# Reading a minibinder's interface with a DUF2442 protein

A phenylalanine at the end of a strand, with a proline beside it, formed a greasy landmark on this target, a DUF2442 domain-containing protein from Methylobacteriaceae. The binder was a largely helical minibinder of 92 residues. All structures and effects on binding described here came from computation, with nothing measured experimentally.

Target sequence: MSIFDQYQTEREFDVEIEGIRYVGNVEVTYDIVPGEDVSGRPRPRFEFFPFGNVVVEWIDDDEGPGLLLDDDPTAVALLDVLDTPAERYEIEVQHRFPAEEGDA

Starting binder: LRRLLRRGRRGRTRYFTLEQIKRSMAATAGRYADFIARLSPELRAELAEMIARNAAEAERLIREAGTGEIDDVVVFDFNNEYKNDIVRIVRQ

Predicted starting complex, target first:
């Protein structure tokens, strides 16, 4: 079995954590790998790598710090809010059904 | 990537020390723990070699900068290379 391609996209975020608004981007990387459904039939699945490379452009109305190192407490808090099953599922849906080109 | 970093840096430059970069690298590896656990011993050794190479590259970049620190544009590129190396080996 082989991993055919890595897919990489940037996800814009605009979230509030404890009353503070953060606006920026996070990098998302995933593979589509072989898999099976409960009947044993082939069913490719998405395998996400941890979200990372957090860039904060704005904090409330002020210019943000830009790149945050992975151990930065703000990066950790943002990743905890952003890297979720719901967000991963939205990325899967967008991959499978892009607005103009997708028949997958 | 560089475009996003440039937009976030209007009017200033941030600098990071080698120790800050090493702590960040350790945090990145921790985030990849589930993937690393699936690697064969051979691939795990290959990953360790790639991590050592990236740490050496960070040291080289800091020496070339002459300040003991490197700016966030360089760190962004380094983070991408470091992460992509982990991803590349984990994909095998």
């Amino acid at each position: 079995m082989s991993i055919f391609d890595q897919y990489q996209t940037e996800r814009e975020f605009d979230v509030e954590i404890e009353g503070i608004r953060y606006v920026g981007n996070v990098e998302v990387t995933y593979d589509i790998v072989p898999g099976e459904d409960v009947s044993g039939r082939p069913r490719p699945r998405f395998e996400f790598f941890p979200f990372g490379n957090v860039v904060v452009e704005w904090i409330d109305d002020d210019e943000g710090p830009g790149l945050l190192l992975d151990d930065d407490p703000t990066a950790v808090a943002l990743l905890d809010v952003l890297d979720t099953p719901a967000e991963r599922y939205e990325i899967e849906v967008q991959h499978r059904f892009p607005a103009e080109e997708g028949d997958a | 990537l560089r475009r996003l970093l440039r937009r976030g840096r209007r009017g200033r430059t941030r600098y990071f020390t080698l120790e800050q970069i090493k702590r960040s690298m350790a945090a990145t590896a921790g985030r990849y723990a589930d993937f690393i656990a699936r690697l064969s011993p051979e691939l795990r050794a290959e990953l360790a070699e790639m991590i050592a190479r990236n740490a050496a590259e960070a040291e080289r970049l800091i020496r070339e900068a002459g300040t003991g620190e490197i700016d966030d544009v360089v760190v962004f590129d380094f983070n991408n290379e470091y992460k992509n190396d982990i991803v590349r080996i984990v994909r095998q």

At the start, Tyr32 and Phe35 on binder helix 2 covered that landmark, target Phe49 and Pro50. The earlier turns of helix 2 and the preceding loop followed a target loop from Gly64 to Asp71, while helix 4 reached target Asn53, Phe49 and Asp31. Each trial applied its swaps to the best design so far, which I call the reference.

## Helices 2 and 4 around target Pro50 and Asp70

In trial 1, Lys83Arg was predicted to be strongly favorable against the target, and it became the reference. The lysine on helix 4 had only grazed target Glu27, Gly52 and Asn53. Arginine lay against Gly52 and hydrogen-bonded to the Pro50 backbone, so its longer reach and flat, donor-rich tip probably suited this loop. Nearby, binder Phe76 gained a backbone hydrogen bond to target Asn53 as binder Asn80 lost its bond to that residue.

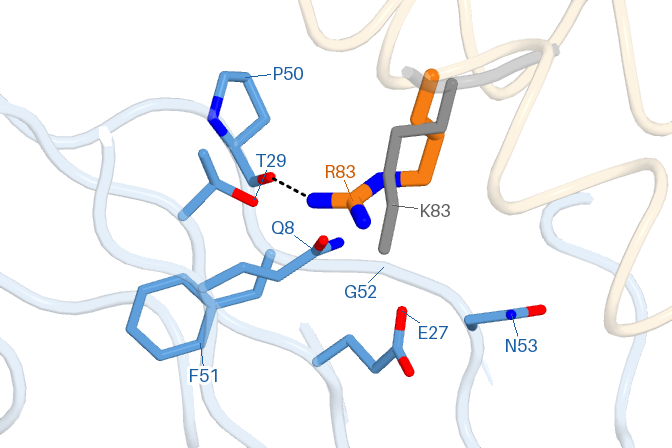
Lys83Arg near target Glu27, Pro50 and Gly52, with the old side chain gray, the new one orange and target residues blue. Throughout, dashed lines are the polar contacts of just the one model drawn; the text counts only contacts that most of the models share.

Trial 2, Arg23Tyr + Thr28Arg + Asp72Met, seemed to hurt modelled binding badly. On helix 2, Tyr23 gave up a salt bridge to target Asp71, while Arg28 formed one with Asp70 and reached Asn53. Met72 on helix 4 still touched target Leu67. The binder shifted, and its Phe76 lost the bond to target Asn53 and the contact with Val55. The new charge pairing may have come at the expense of overall fit, though no swap was isolated.

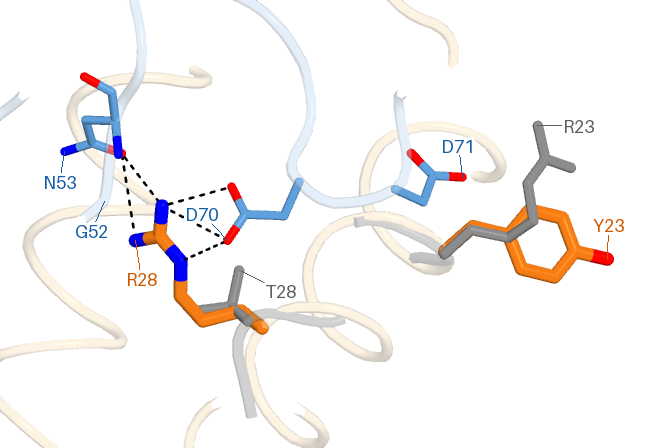
Thr28Arg and Arg23Tyr beside target Asn53, Asp70 and Asp71.

## The patch around target Phe49

For trial 3, Leu4Phe + Val87Ser + Gln92Tyr, the computed binding outlook was neutral, and the reference stayed. Binder position 4 had no steady contact either way, and position 92 merely brushed the target's N-terminal end. Ser87 on helix 4 rested on target Phe49 as valine had, suggesting that this contact did not require a hydrophobic side chain.

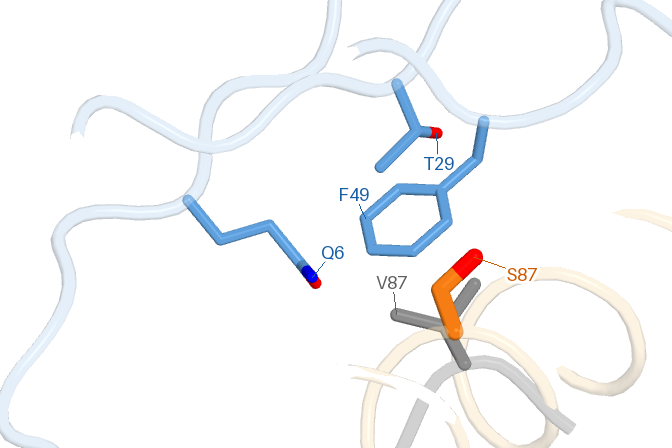
Val87Ser with target Gln6, Thr29 and Phe49.

After Tyr32Phe in trial 4, the binder was expected to show a large loss in affinity relative to the reference. The helix 2 tyrosine had covered target Phe49 and Pro50, and without its hydroxyl the binder could not be placed reliably. The contacts did not explain this, since the hydroxyl had no identified partner on the target.

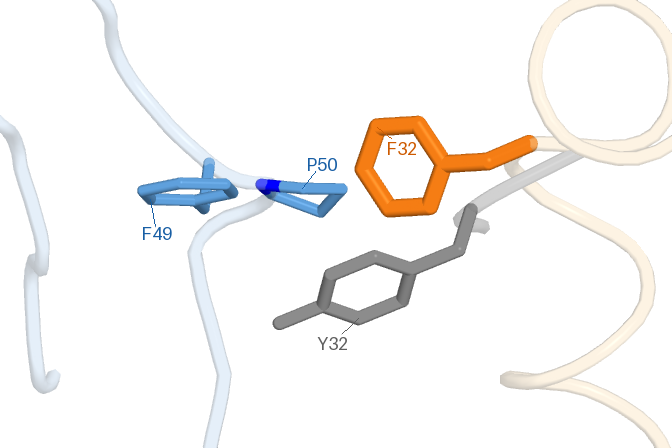
Tyr32Phe laid onto the earlier pose, beside target Phe49 and Pro50.

My reading of the prediction for trial 5 was that Arg31Asn + Val87Gly + Val90Phe greatly weakened binding. Binder Arg31 had lain against target Pro50 and Leu79 and paired with Asp80, while both valines touched Phe49. No dependable pose emerged. Asparagine lacks arginine's reach and charge, glycine can loosen a helix, and phenylalanine needs more room than valine, so any of them could have contributed.

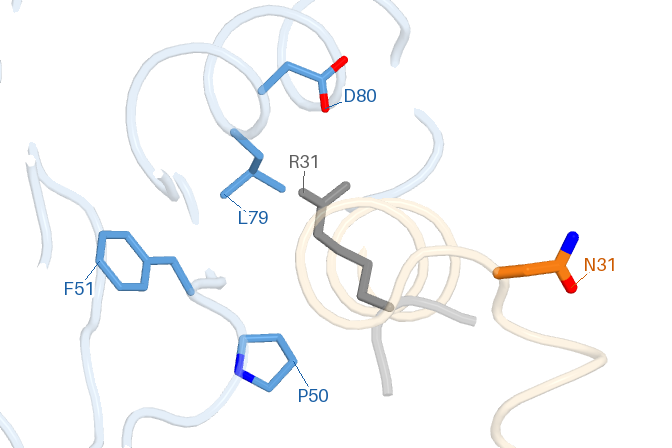
Arg31Asn overlaid on the earlier pose, with target Pro50, Leu79 and Asp80.

## Along target Leu67 and Leu69

Trial 6, Arg14Thr, went down as a large predicted regression from the reference. This binder loop arginine had rested on target Pro65 and hydrogen-bonded to the Leu67 backbone. With threonine, the binder's placement became uncertain. I inferred that the short side chain could not span the gap to the target loop.

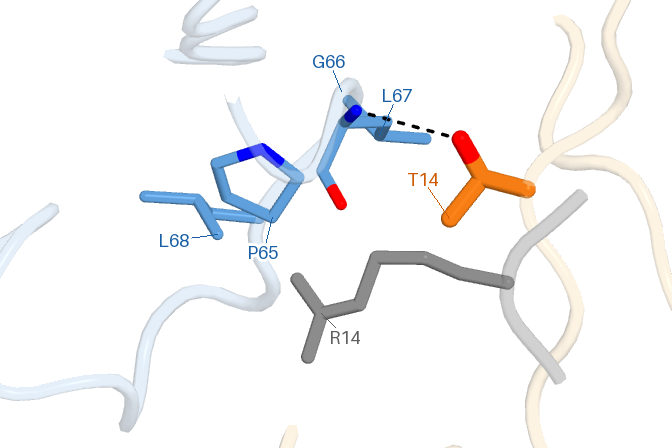
Arg14Thr beside target Pro65, Gly66 and Leu67.

In trial 7, Phe76Ile was computed to be strongly unfavorable. From helix 4, Phe76 had nestled against target Asn53, Val55 and Leu67, with a backbone hydrogen bond to Asn53. Isoleucine held no steady contact, the pose shifted, and binder Arg83 lost its bond to target Pro50. Hydrophobicity alone was apparently insufficient, perhaps because a side chain branched so near the backbone fitted poorly.

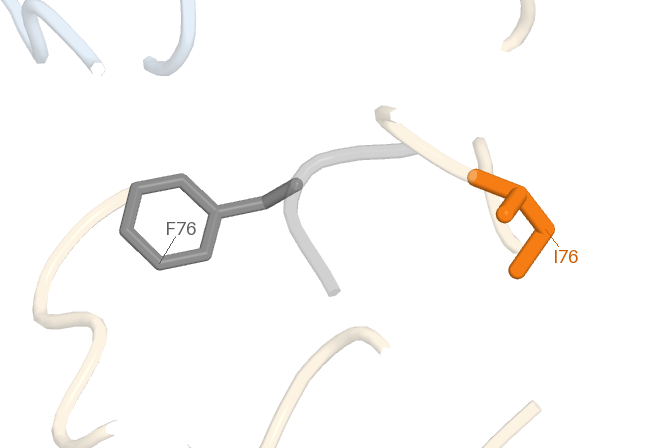
Phe76Ile with the old binder laid onto the new pose, and no target residue close enough to draw.

Trial 8, Phe76Tyr, seemed to do serious harm to predicted binding. Tyrosine still touched target Asn53 and Leu67 and added a hydrogen bond to Glu27, but the Val55 contact and the backbone bond to Asn53 were gone. Accommodating the hydroxyl may have pulled the ring from its seat, a reminder that a new hydrogen bond need not be a net gain.

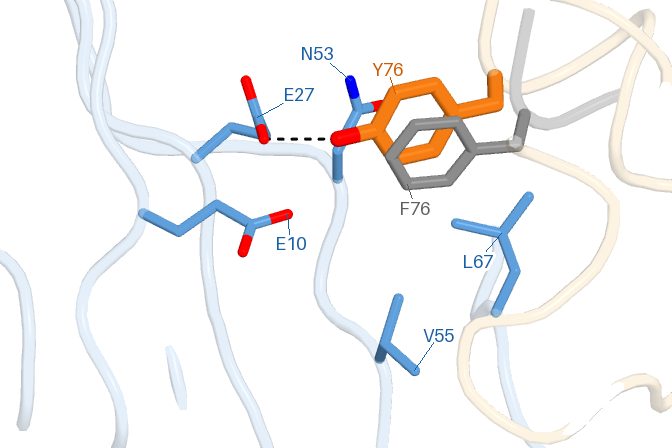
Phe76Tyr among target Glu27, Asn53, Val55 and Leu67.

For trial 9, Phe16Trp + Ser24Phe + Thr28Lys, the modelled binding outlook was sharply negative. Phe16 in the binder loop and Ser24 on helix 2 had both touched target Leu69, while Ser24 and Thr28 hydrogen-bonded to Asp70, the serine to its backbone. The variant found no convincing placement. Every swap added bulk, so crowding was plausible, but the blame could not be divided.

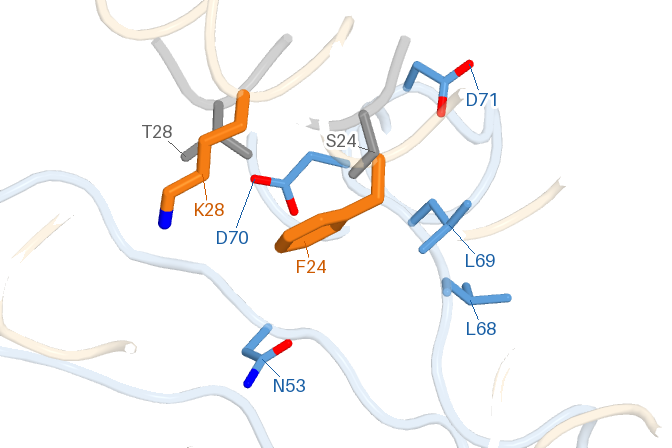
Ser24Phe and Thr28Lys laid onto the earlier pose, near target Leu69, Asp70 and Asp71.

## Helix 4 across target Glu27 and Asn53

After Val74Thr + Asn80Thr + Val87Glu in trial 10, the binder was predicted to gain affinity over the reference, and all three swaps were carried forward. Binder Asn80 had hydrogen-bonded to target Gln8, whereas Thr80 bonded to Glu27 and Asn53, a role suited to a hydroxyl that can both donate and accept. Glu87 kept the contact with target Phe49 and added Thr29, while position 74 stayed out of steady contact. Thr80 looked the likeliest contributor, but it was never tested alone.

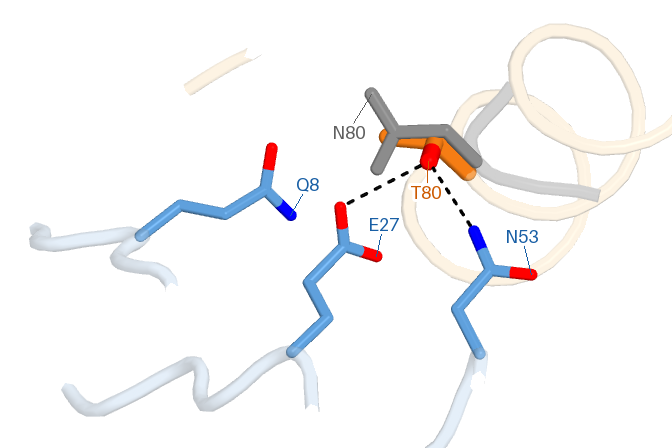
Asn80Thr with target Gln8, Glu27 and Asn53.

Going by the prediction for trial 11, I judged that Phe76Leu + Thr80Asp + Glu87Arg left binding about unchanged, and the reference stood. Leu76 retained target Asn53 and Leu67 but lost Val55 and the backbone bond. Binder Asp80 still bonded to Asn53, although it put a negative charge near target Glu27. Arg87 touched target Thr29 and Phe49 despite the charge reversal. New contacts from binder Leu1 to target Asn53 and Val55, and from Leu5 to Gly66, may have offset the losses.

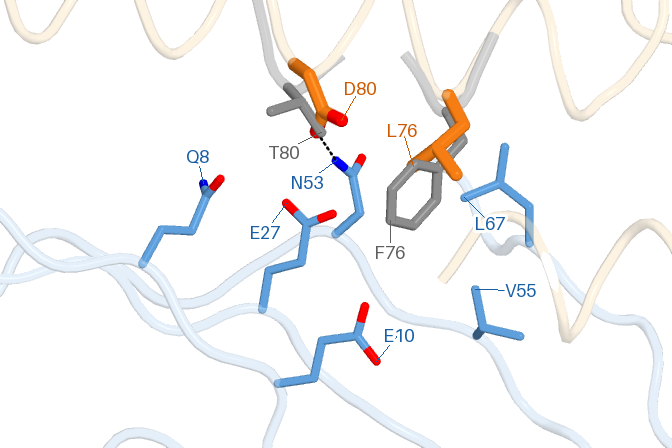
Phe76Leu and Thr80Asp near target Glu27, Asn53, Val55 and Leu67.

Trial 12, Leu4Val + Phe76His + Thr80Asn, registered as essentially no predicted change from the reference and was not kept. Val4 on helix 1 lost touch with target Asn25. His76 gave up target Val55, but preserved the Leu67 contact and the backbone bond to Asn53, and also bonded to Asn53 through its ring. Asn80 bonded to target Gln8 and Glu27. Polar contacts plausibly made up for the lost packing.

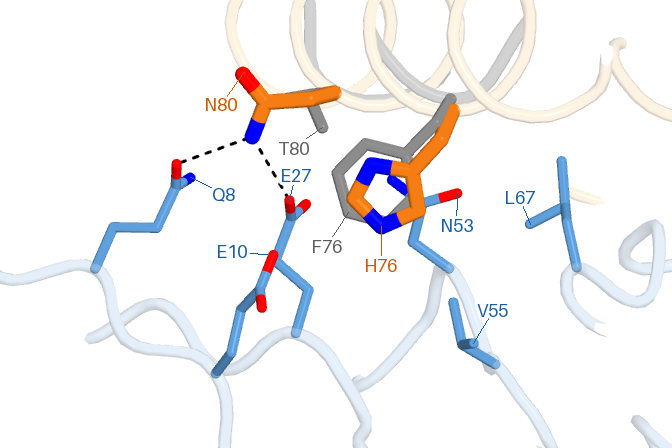
Phe76His and Thr80Asn near target Gln8, Glu27, Asn53 and Leu67.

## The face of helix 2

In trial 13, Phe16Tyr + Arg23Gln + Thr28Val was predicted to be highly unfavorable. The old residues had held the target loop through packing at Leu67 and Leu69, a salt bridge to Asp71 and a hydrogen bond to Asp70. The variant adopted a different pose, with Tyr16 bonding to target Asp83 and Arg88 and Val28 against Tyr89. Removing the partners of the acidic pair may have released the loop, though Tyr16 could also have mattered.

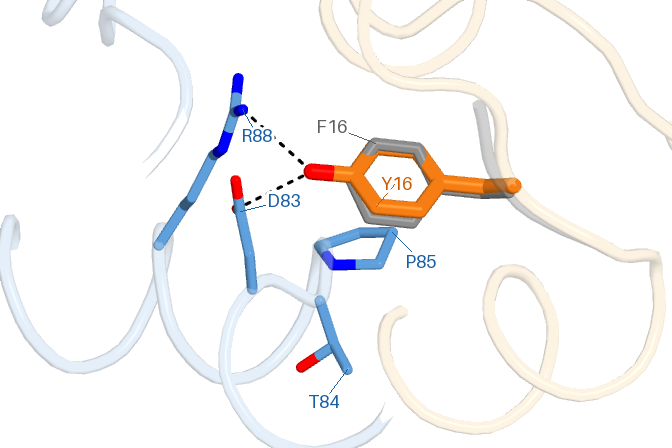
Phe16Tyr with the old binder laid onto the new pose, near target Asp83, Thr84, Pro85 and Arg88.

Trial 14, Leu1Gln + Arg2Tyr + Tyr32Ala, appeared to damage computed binding severely. The binder's first two residues had only skimmed target Glu10, and their replacements made no lasting contact. Ala32 lost target Phe49 and scarcely reached Pro50. The pose shifted, breaking the salt bridge from binder Arg31 to target Asp80. I suspected the missing tyrosine most, since trial 4 had shown that position to be sensitive by itself.

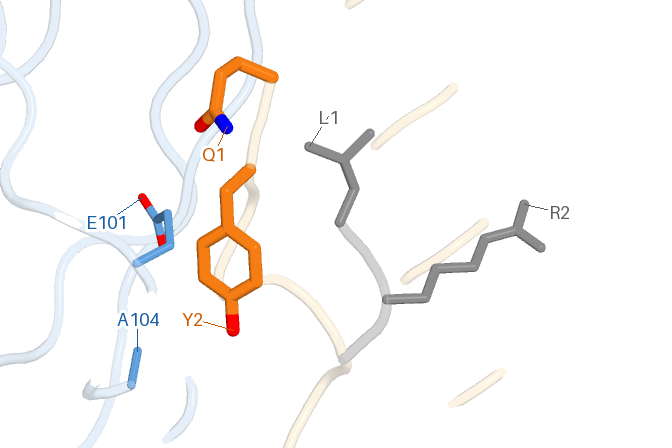
Leu1Gln and Arg2Tyr with the old binder laid onto the new pose, near target Glu101 and Ala104.

For trial 15, Phe35Tyr, the predicted binding outlook was neutral, so Phe35 stayed. The new ring still covered target Phe49 and Pro50, and its hydroxyl bonded to the Phe48 backbone. That bond may only have repaid the cost of taking the hydroxyl out of water.

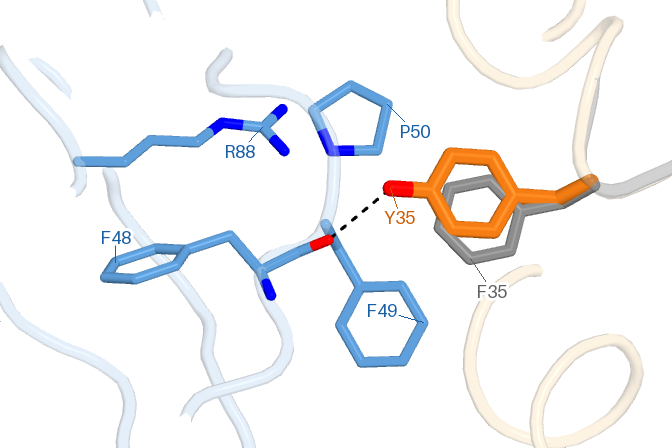
Phe35Tyr beside target Phe48, Phe49 and Pro50.

After Ser24His in trial 16, the binder was expected to roughly match the reference in affinity, and serine was retained. Histidine preserved the contact with target Leu69 and the bond to the Asp70 backbone, and also leaned against Asp70. The position evidently had room for a larger polar residue, so size here was not by itself a sufficient explanation for trial 9.

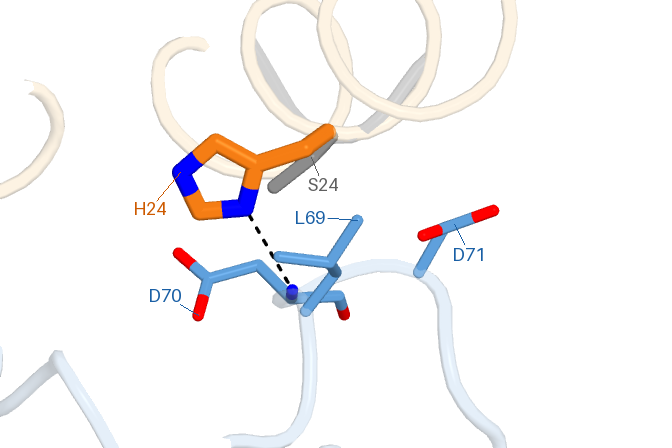
Ser24His beside target Leu69, Asp70 and Asp71.

## The whole interface

The best design came from trial 10 and carried Val74Thr + Asn80Thr + Lys83Arg + Val87Glu. It was predicted to bind far better than the start, with a confidently modelled interface.

Final binder: LRRLLRRGRRGRTRYFTLEQIKRSMAATAGRYADFIARLSPELRAELAEMIARNAAEAERLIREAGTGEIDDVTVFDFNTEYRNDIERIVRQ

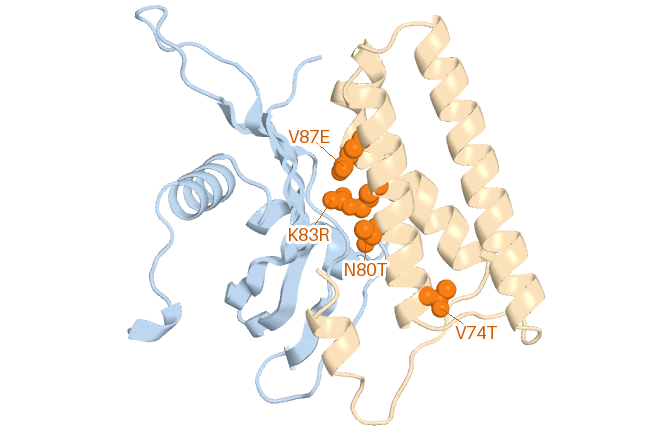
The final complex, with the target pale blue, the binder pale orange and side chains that differ from the start as orange spheres.

Over target Phe49 and Pro50, the predictions favored aromatic cover: tyrosine at binder position 32, and phenylalanine or tyrosine at 35. They also favored arginine at 83 to reach the target Pro50 backbone, the only gain traced to a single swap.

Around target Asn53 and Glu27, the best model used binder Phe76 and a small hydrogen-bonding residue, Thr80. Leucine and histidine at 76 were tolerated alongside other swaps, and position 87 accepted either charge. Along the target loop, the favored arrangement kept binder Arg14, Phe16 against the leucines, and serine or histidine at 24. Binder Arg23, Thr28 and Arg31 met the target's aspartates, although these three were only changed in combinations.

The predictions argued against shortening Arg14, removing the hydroxyl or ring of Tyr32, placing isoleucine or tyrosine at 76, and replacing several of the binder's loop-facing residues at once.